Designing a minibinder against a CHRD domain-containing protein

The target is a CHRD domain-containing protein from Paracoccaceae.

Target sequence: MLTRLTLAAAIAMSFAQAASAEMMNWSATLDQAQETSVDTAVMDAKGSATGTLDTDTGVMTWNITFEGLSGDATGMHFHGPAAKGADAGVAVNIGDISGLTSPSAGQATLTADQMKQVEDGMWYINIHTSANVKGEIRGQVMPAM

Starting binder sequence: NEEEEREEIKEILMKNMTKKELNEMYAMLFEIKKKLAGSENEKAKEFVQTMLEITIEVYQEKQ

The two are predicted to dock like this:
Amino acid sequence: MLTRLTLAAAIAMSFAQAASAEMMNWSATLDQAQETSVDTAVMDAKGSATGTLDTDTGVMTWNITFEGLSGDATGMHFHGPAAKGADAGVAVNIGDISGLTSPSAGQATLTADQMKQVEDGMWYINIHTSANVKGEIRGQVMPAM
Amino acid sequence: NEEEEREEIKEILMKNMTKKELNEMYAMLFEIKKKLAGSENEKAKEFVQTMLEITIEVYQEKQ
């Protein structure tokens, strides 16, 4: 009796772990300190992002909020592959998919290489403005535990 | 530990610096970051980056 209940609990925990392994949560905190170069200091600008990556399908979701920008966002992207302090090209054009106003929420399907880059913490979000064409606030995309 | 040291620095800056002074410090730290970009001194780069992060956090939390 007790051994069967213990086995059932172990099997249930194993299935729960396997299910959670197919969906990765991630977050990013966006600020100007993470930019490699800025034209104009905008210390009130900040943002936050959360989302998921379905490692089975490659579908990445996001919900991005921000405030205190120097003006309207002119671009919003995922960039990669790059570690903190390095720059990379556009991987996903967030603004074209889900808009340039806060909140911006959407999804995209990633390639296998892109999924690995995200899992390795090699993507960042960058929000551009006219005052800071190369980016006003930036945040590395980090797996959330 | 690093997290306790970070919080102590935040408390010191919060208590002793105005937003104007934090803005001035941020500008100086950012210029140092730019000059360190080509340096091999990874510890100096990390220190300046940490101070930039703390400075902007305190600035944004300050009334």

All structures and binding effects here are model predictions, so experiments might show something different.

1. The first mutant carries Y59T, in the binder's third helix, and predicted binding is greatly reduced. In the parent sequence (the best design so far), Y59 lies against M43 and D44 in a target loop. With threonine, the model finds no reliable placement for the binder. A short, branched side chain probably cannot cover the surface that the tyrosine ring reaches.

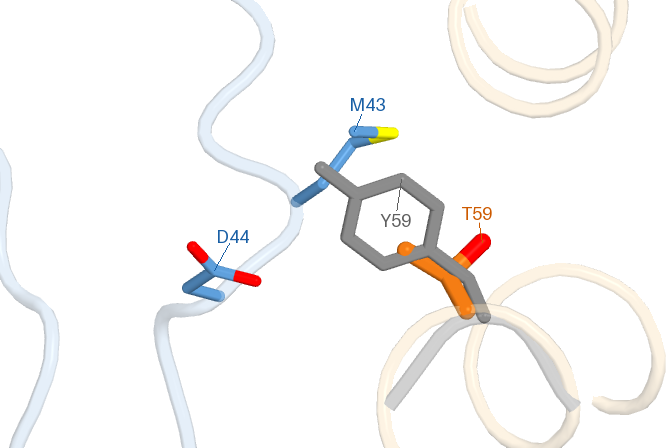
Y59T beside target M43 and D44, with the old side chain in gray, the new one in orange and target residues in blue. In every panel, a dashed line is a polar contact in that particular model; a bond that most other predictions lack is treated as absent in the text.

2. Swapping Q60M, also in helix 3, sharply reduces predicted binding. Binder Q60 hydrogen-bonds to the backbone of target M43 and A45 and rests against target K46. Methionine is similar in length but has no amide, and the mutant has no dependable docking arrangement. The likely lesson is that exposed target backbone needs a polar partner here.

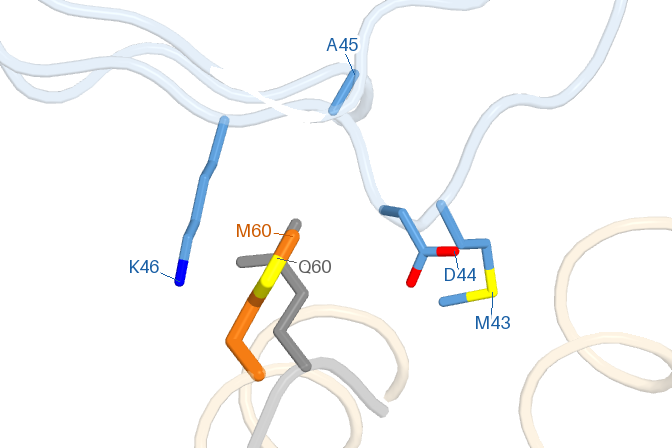
Q60M with target residues M43, D44, A45 and K46.

3. With L52F in helix 3, predicted binding is much reduced. Binder L52 only grazes target A33, and the phenylalanine mutant cannot be placed with confidence. So faint a contact does not explain the loss. The ring may crowd the interface or disturb the packing of the binder's own helices.

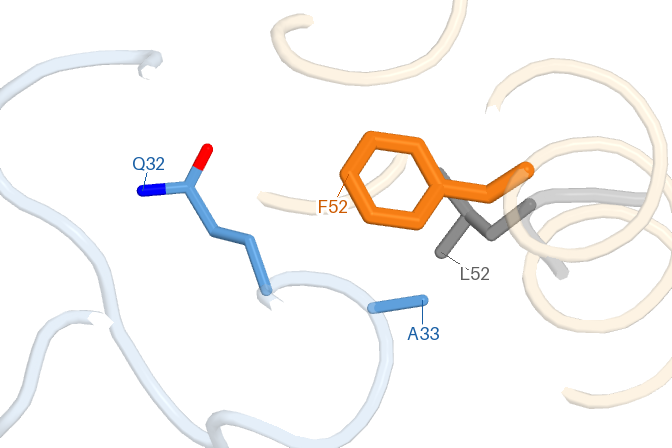
L52F near target Q32 and A33.

4. The swap K33V, in helix 2, leaves predicted binding greatly reduced. Binder K33 hydrogen-bonds to the backbone of target A33 and E35, where a short target helix runs into a loop. Lysine's long chain can deliver an amino group to backbone carbonyls. Valine has neither the reach nor the donor, which plausibly explains why the modelled complex becomes uncertain.

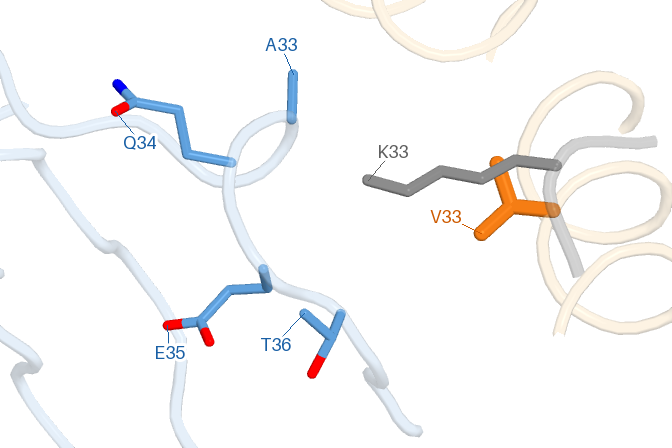
K33V with target A33, Q34, E35 and T36.

5. For Q49E, in helix 3, predicted binding is reduced, though less severely than for the earlier mutants. Binder Q49 forms a hydrogen bond to the backbone of target A33, and the mutant yields no trustworthy complex. Glutamate keeps the shape of glutamine but replaces a hydrogen-bond donor with a negative charge, a poor match if the partner is a carbonyl oxygen.

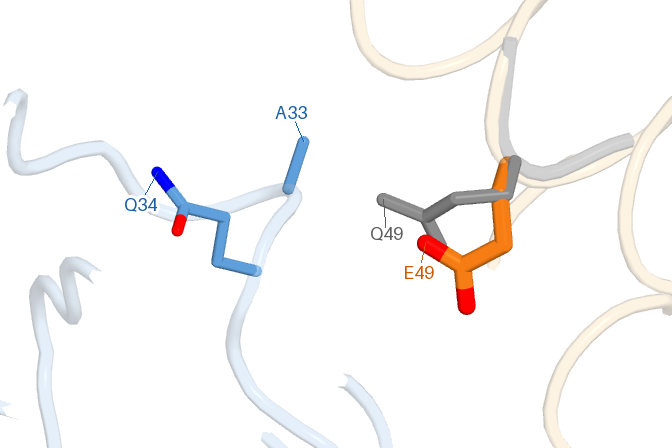
Q49E beside target A33 and Q34.

6. This mutant combines Q49D, E53M and Y59I in helix 3, and predicted binding is heavily reduced. In the parent sequence, Q49 bonds to the backbone of target A33, E53 just brushes that residue, and Y59 covers target M43 and D44. No clear binding mode remains. The swaps at 49 and 59 resemble the earlier single swaps, removing a donor and a ring, but their effects cannot be separated from that of E53M.

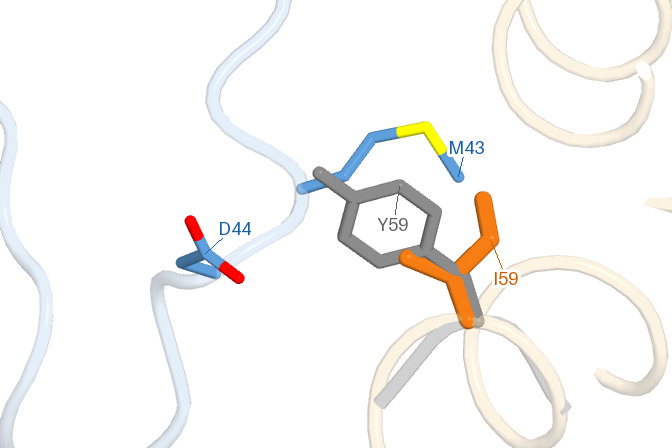
Y59I near target M43 and D44, with the mutant laid onto the earlier design's pose.

7. Predicted binding is essentially unchanged by K19Q, in helix 2. Binder K19 makes only glancing contact with target D44, and Q19 has no persistent target contact. Elsewhere, binder F30 picks up target Q32, binder K34 meets target S37, and binder Q63 hydrogen-bonds to target D44, without any net benefit. Any attraction between the lysine and the aspartate seems dispensable. The parent sequence is kept.

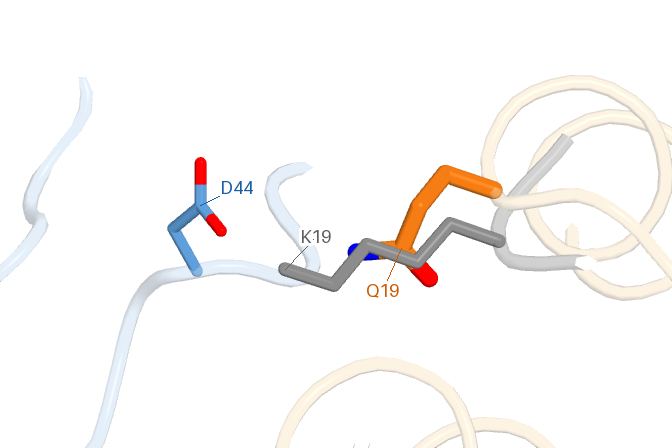
K19Q and target D44.

8. Together, E8K, N23Q and Q60H leave predicted binding about unchanged. Binder position 8, in helix 1, has no lasting target contact with either charge. In helix 2, Q23 rests on target M43 as N23 does. Binder H60 keeps the hydrogen bond to the backbone of target M43 and the contact with K46, but loses the bond to A45, while binder I56 gains contact with target Q32. Unlike methionine, histidine can donate a hydrogen bond, which may be why it is tolerated at 60. These swaps are not carried forward.

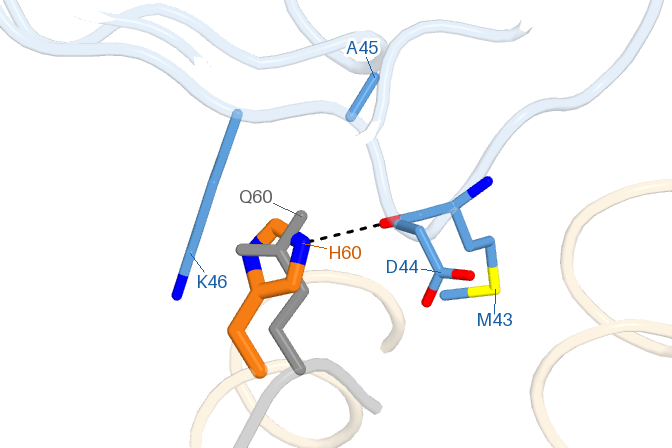
Q60H with target M43, D44, A45 and K46.

9. Three swaps in helix 2, N23L, Y26I and F30L, greatly reduce predicted binding. In the parent sequence, N23 and Y26 both lean on target M43, Y26 also hydrogen-bonds to the backbone of target A33, and F30 lies over target S37 and V38. The mutant does not settle convincingly on the target. Losing both aromatic rings may leave too little surface to fit these loops, although no one swap can be blamed.

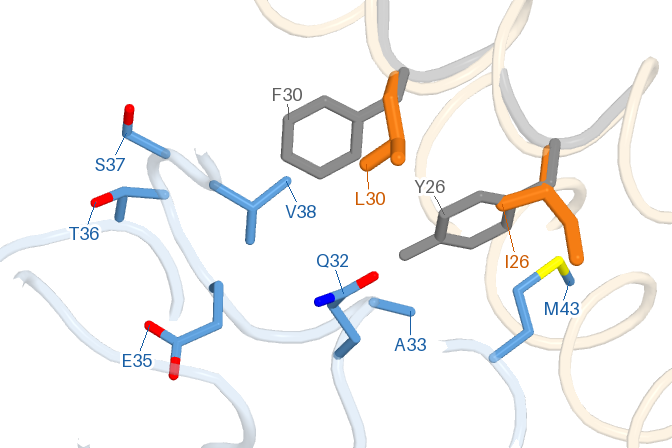
Y26I and F30L, laid onto the earlier design's pose, with target Q32, A33, E35, T36, S37, V38 and M43.

10. With N23M, Y26I and F30M, predicted binding is again far reduced. The same parent contacts with target A33, S37, V38 and M43 are at stake, and the binder's position is again unresolved. Flexible methionines at 23 and 30 do not rescue the design, which suggests that hydrophobicity alone is not enough. Both triple mutants share Y26I, however, so that swap could account for both results.

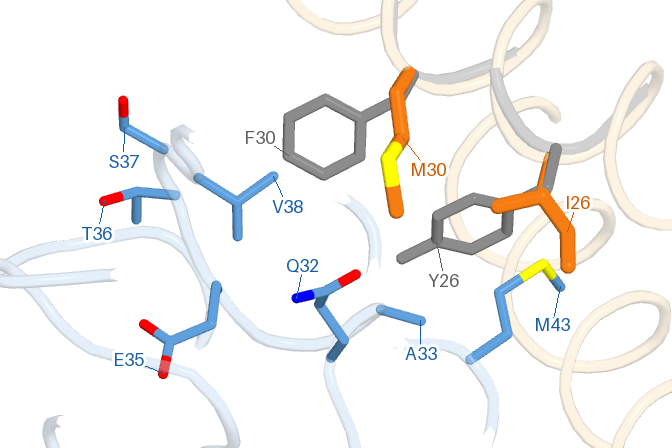
F30M and Y26I, laid onto the earlier design's pose, near target Q32, A33, E35, T36, S37, V38 and M43.

11. The single swap Y26F, in helix 2, greatly improves predicted binding. Binder Y26 hydrogen-bonds to the backbone of target A33 and touches M43. F26 gives up that bond and nestles against target Q32, A33, A41 and M43. Binder K34 also gains contact with target S37, while binder Q60 loses contact with target K46. Removing the hydroxyl probably lets the ring seat more fully on this largely nonpolar patch, so a hydrogen bond is not always worth keeping. This mutant becomes the parent sequence.

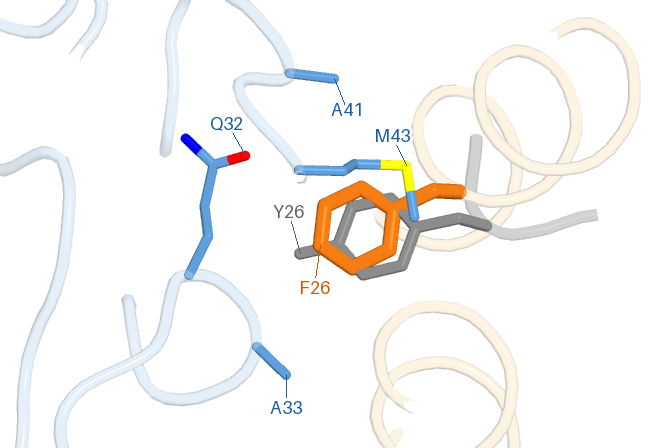
Y26F among target Q32, A33, A41 and M43.

12. Combining F26M and K34V in helix 2 with L52F in helix 3 gives strongly reduced predicted binding. The swaps remove the ring that sits on target Q32, A33, A41 and M43, shorten the side chain touching target S37, and enlarge one that hardly reaches target A33. The model offers no credible complex. L52F is already damaging alone, so this mutant says little about either of the other swaps.

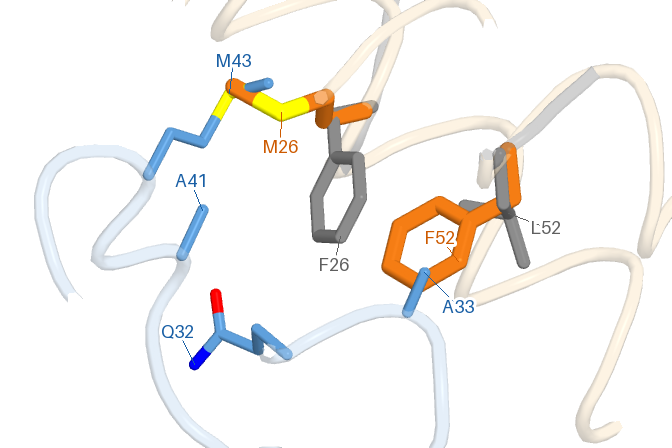
F26M and L52F, laid onto the earlier design's pose, with target Q32, A33, A41 and M43.

13. Predicted binding is greatly reduced by L52Y, in helix 3. Binder L52 still has only marginal contact with target A33, and with tyrosine the docking becomes unreliable. Both aromatic replacements have now had the same effect as single swaps. Lack of room is a reasonable inference, though the contacts do not show where a clash would occur.

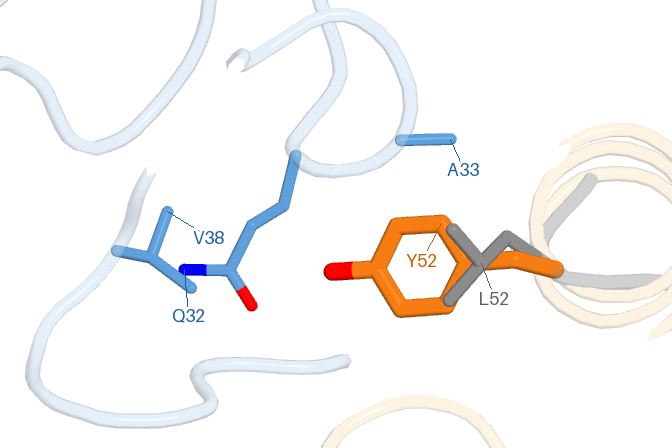
L52Y near target Q32, A33 and V38.

14. With I56L, in helix 3, predicted binding is improved. In the current parent sequence, I56 touches target Q32 and M43, whereas L56 touches D31, A33 and M43. In helix 2, binder F30 trades target T36 for Q32, and binder K33 picks up T36. Leucine has the same volume as isoleucine but branches farther from the backbone, which may fit this surface better. It also tends to favor helices. The swap joins Y26F in the parent sequence.

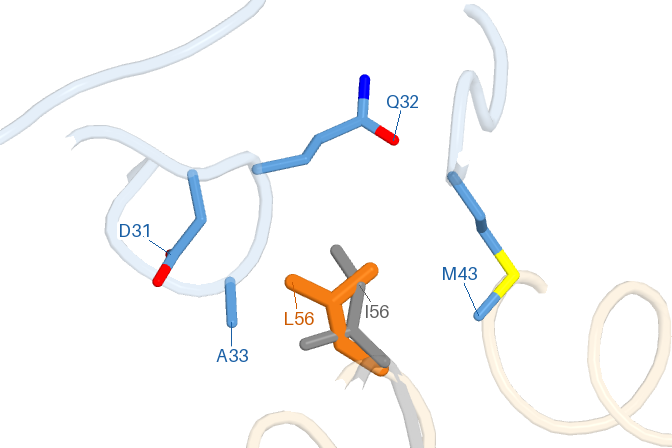
I56L with target D31, Q32, A33 and M43.

15. The helix 3 swaps Q49I, L56V and Y59D reduce predicted binding by a large margin. They remove the amide that bonds to the backbone of target A33, shorten the side chain on target D31, A33 and M43, and replace the ring on target M43 and D44 with an acid. No well-defined complex emerges. Repulsion between binder D59 and target D44 could contribute, as could the lost packing and hydrogen bond, but the causes cannot be separated.

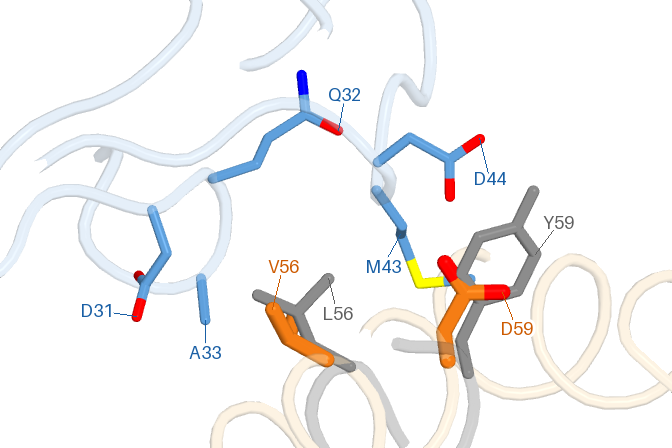
L56V and Y59D with target D31, Q32, A33, M43 and D44.

16. This mutant carries E5I in helix 1 with N23H and F30H in helix 2, and predicted binding is improved. Binder position 5 has no stable target contact before or after. Where N23 simply rests on target M43, H23 touches both A41 and M43 and hydrogen-bonds to the backbone of A41. Binder F30 spreads over target Q32, A33, E35, S37 and V38, whereas H30 touches E35 and V38 and bonds to the backbone of Q32. Binder K34 gains a hydrogen bond to the backbone of target V38, and binder L56 loses contact with target A33. Histidine offers a flat ring with polar nitrogens, which may suit exposed backbone, but no swap is tested alone. All three are carried forward.

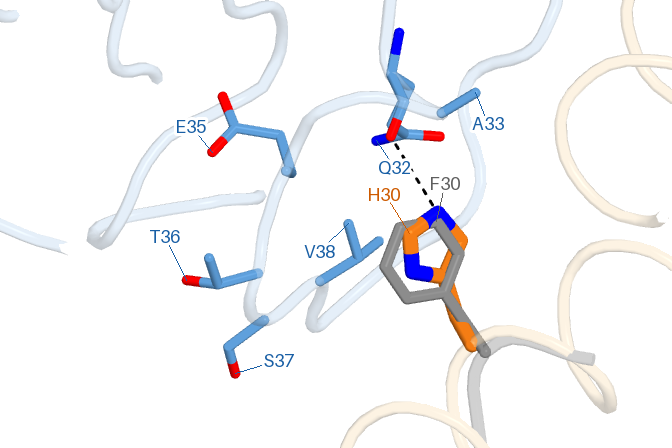
F30H with target Q32, A33, E35, T36, S37 and V38.

The best design overall is mutant 16, which carries E5I, N23H, Y26F, F30H and I56L. Its predicted binding is greatly improved over the start, and its interface is modelled with confidence.

Final binder sequence: NEEEIREEIKEILMKNMTKKELHEMFAMLHEIKKKLAGSENEKAKEFVQTMLEITLEVYQEKQ

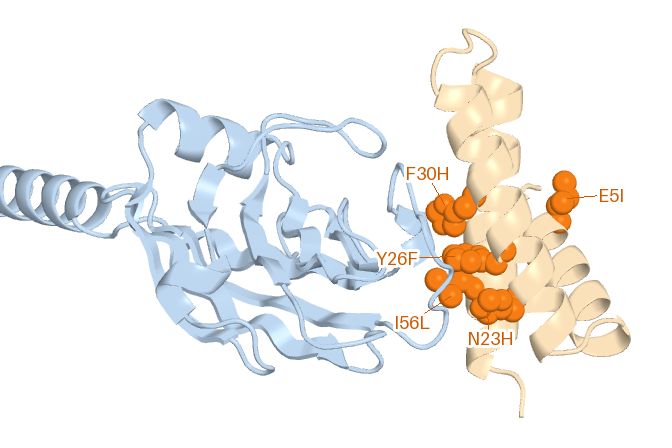
The final complex, with the target in pale blue, the binder in pale orange and side chains that differ from the start as orange spheres.

The predictions favor a binder whose second and third helices pack around target A33 and M43 while offering hydrogen bonds to the nearby backbone. For packing, they favor phenylalanine over tyrosine at binder position 26, leucine over isoleucine at 56, and keeping tyrosine at 59, all of which touch target M43.

For backbone bonding, they favor binder K33 toward target A33 and E35, binder Q49 toward target A33, and glutamine or possibly histidine at binder 60 toward target M43. Histidines at binder 23 and 30, bonding to target A41 and Q32, are supported only as part of a combined swap. Binder K34 extends the interface to target S37 and V38, though its contribution is never isolated.

The predictions disfavor aromatic rings in place of binder L52, nonpolar replacements at 33 or 60, an acid at 49 and a small side chain at 59. Every mutant without a ring at binder 26 also has much reduced predicted binding, although each carries other swaps too.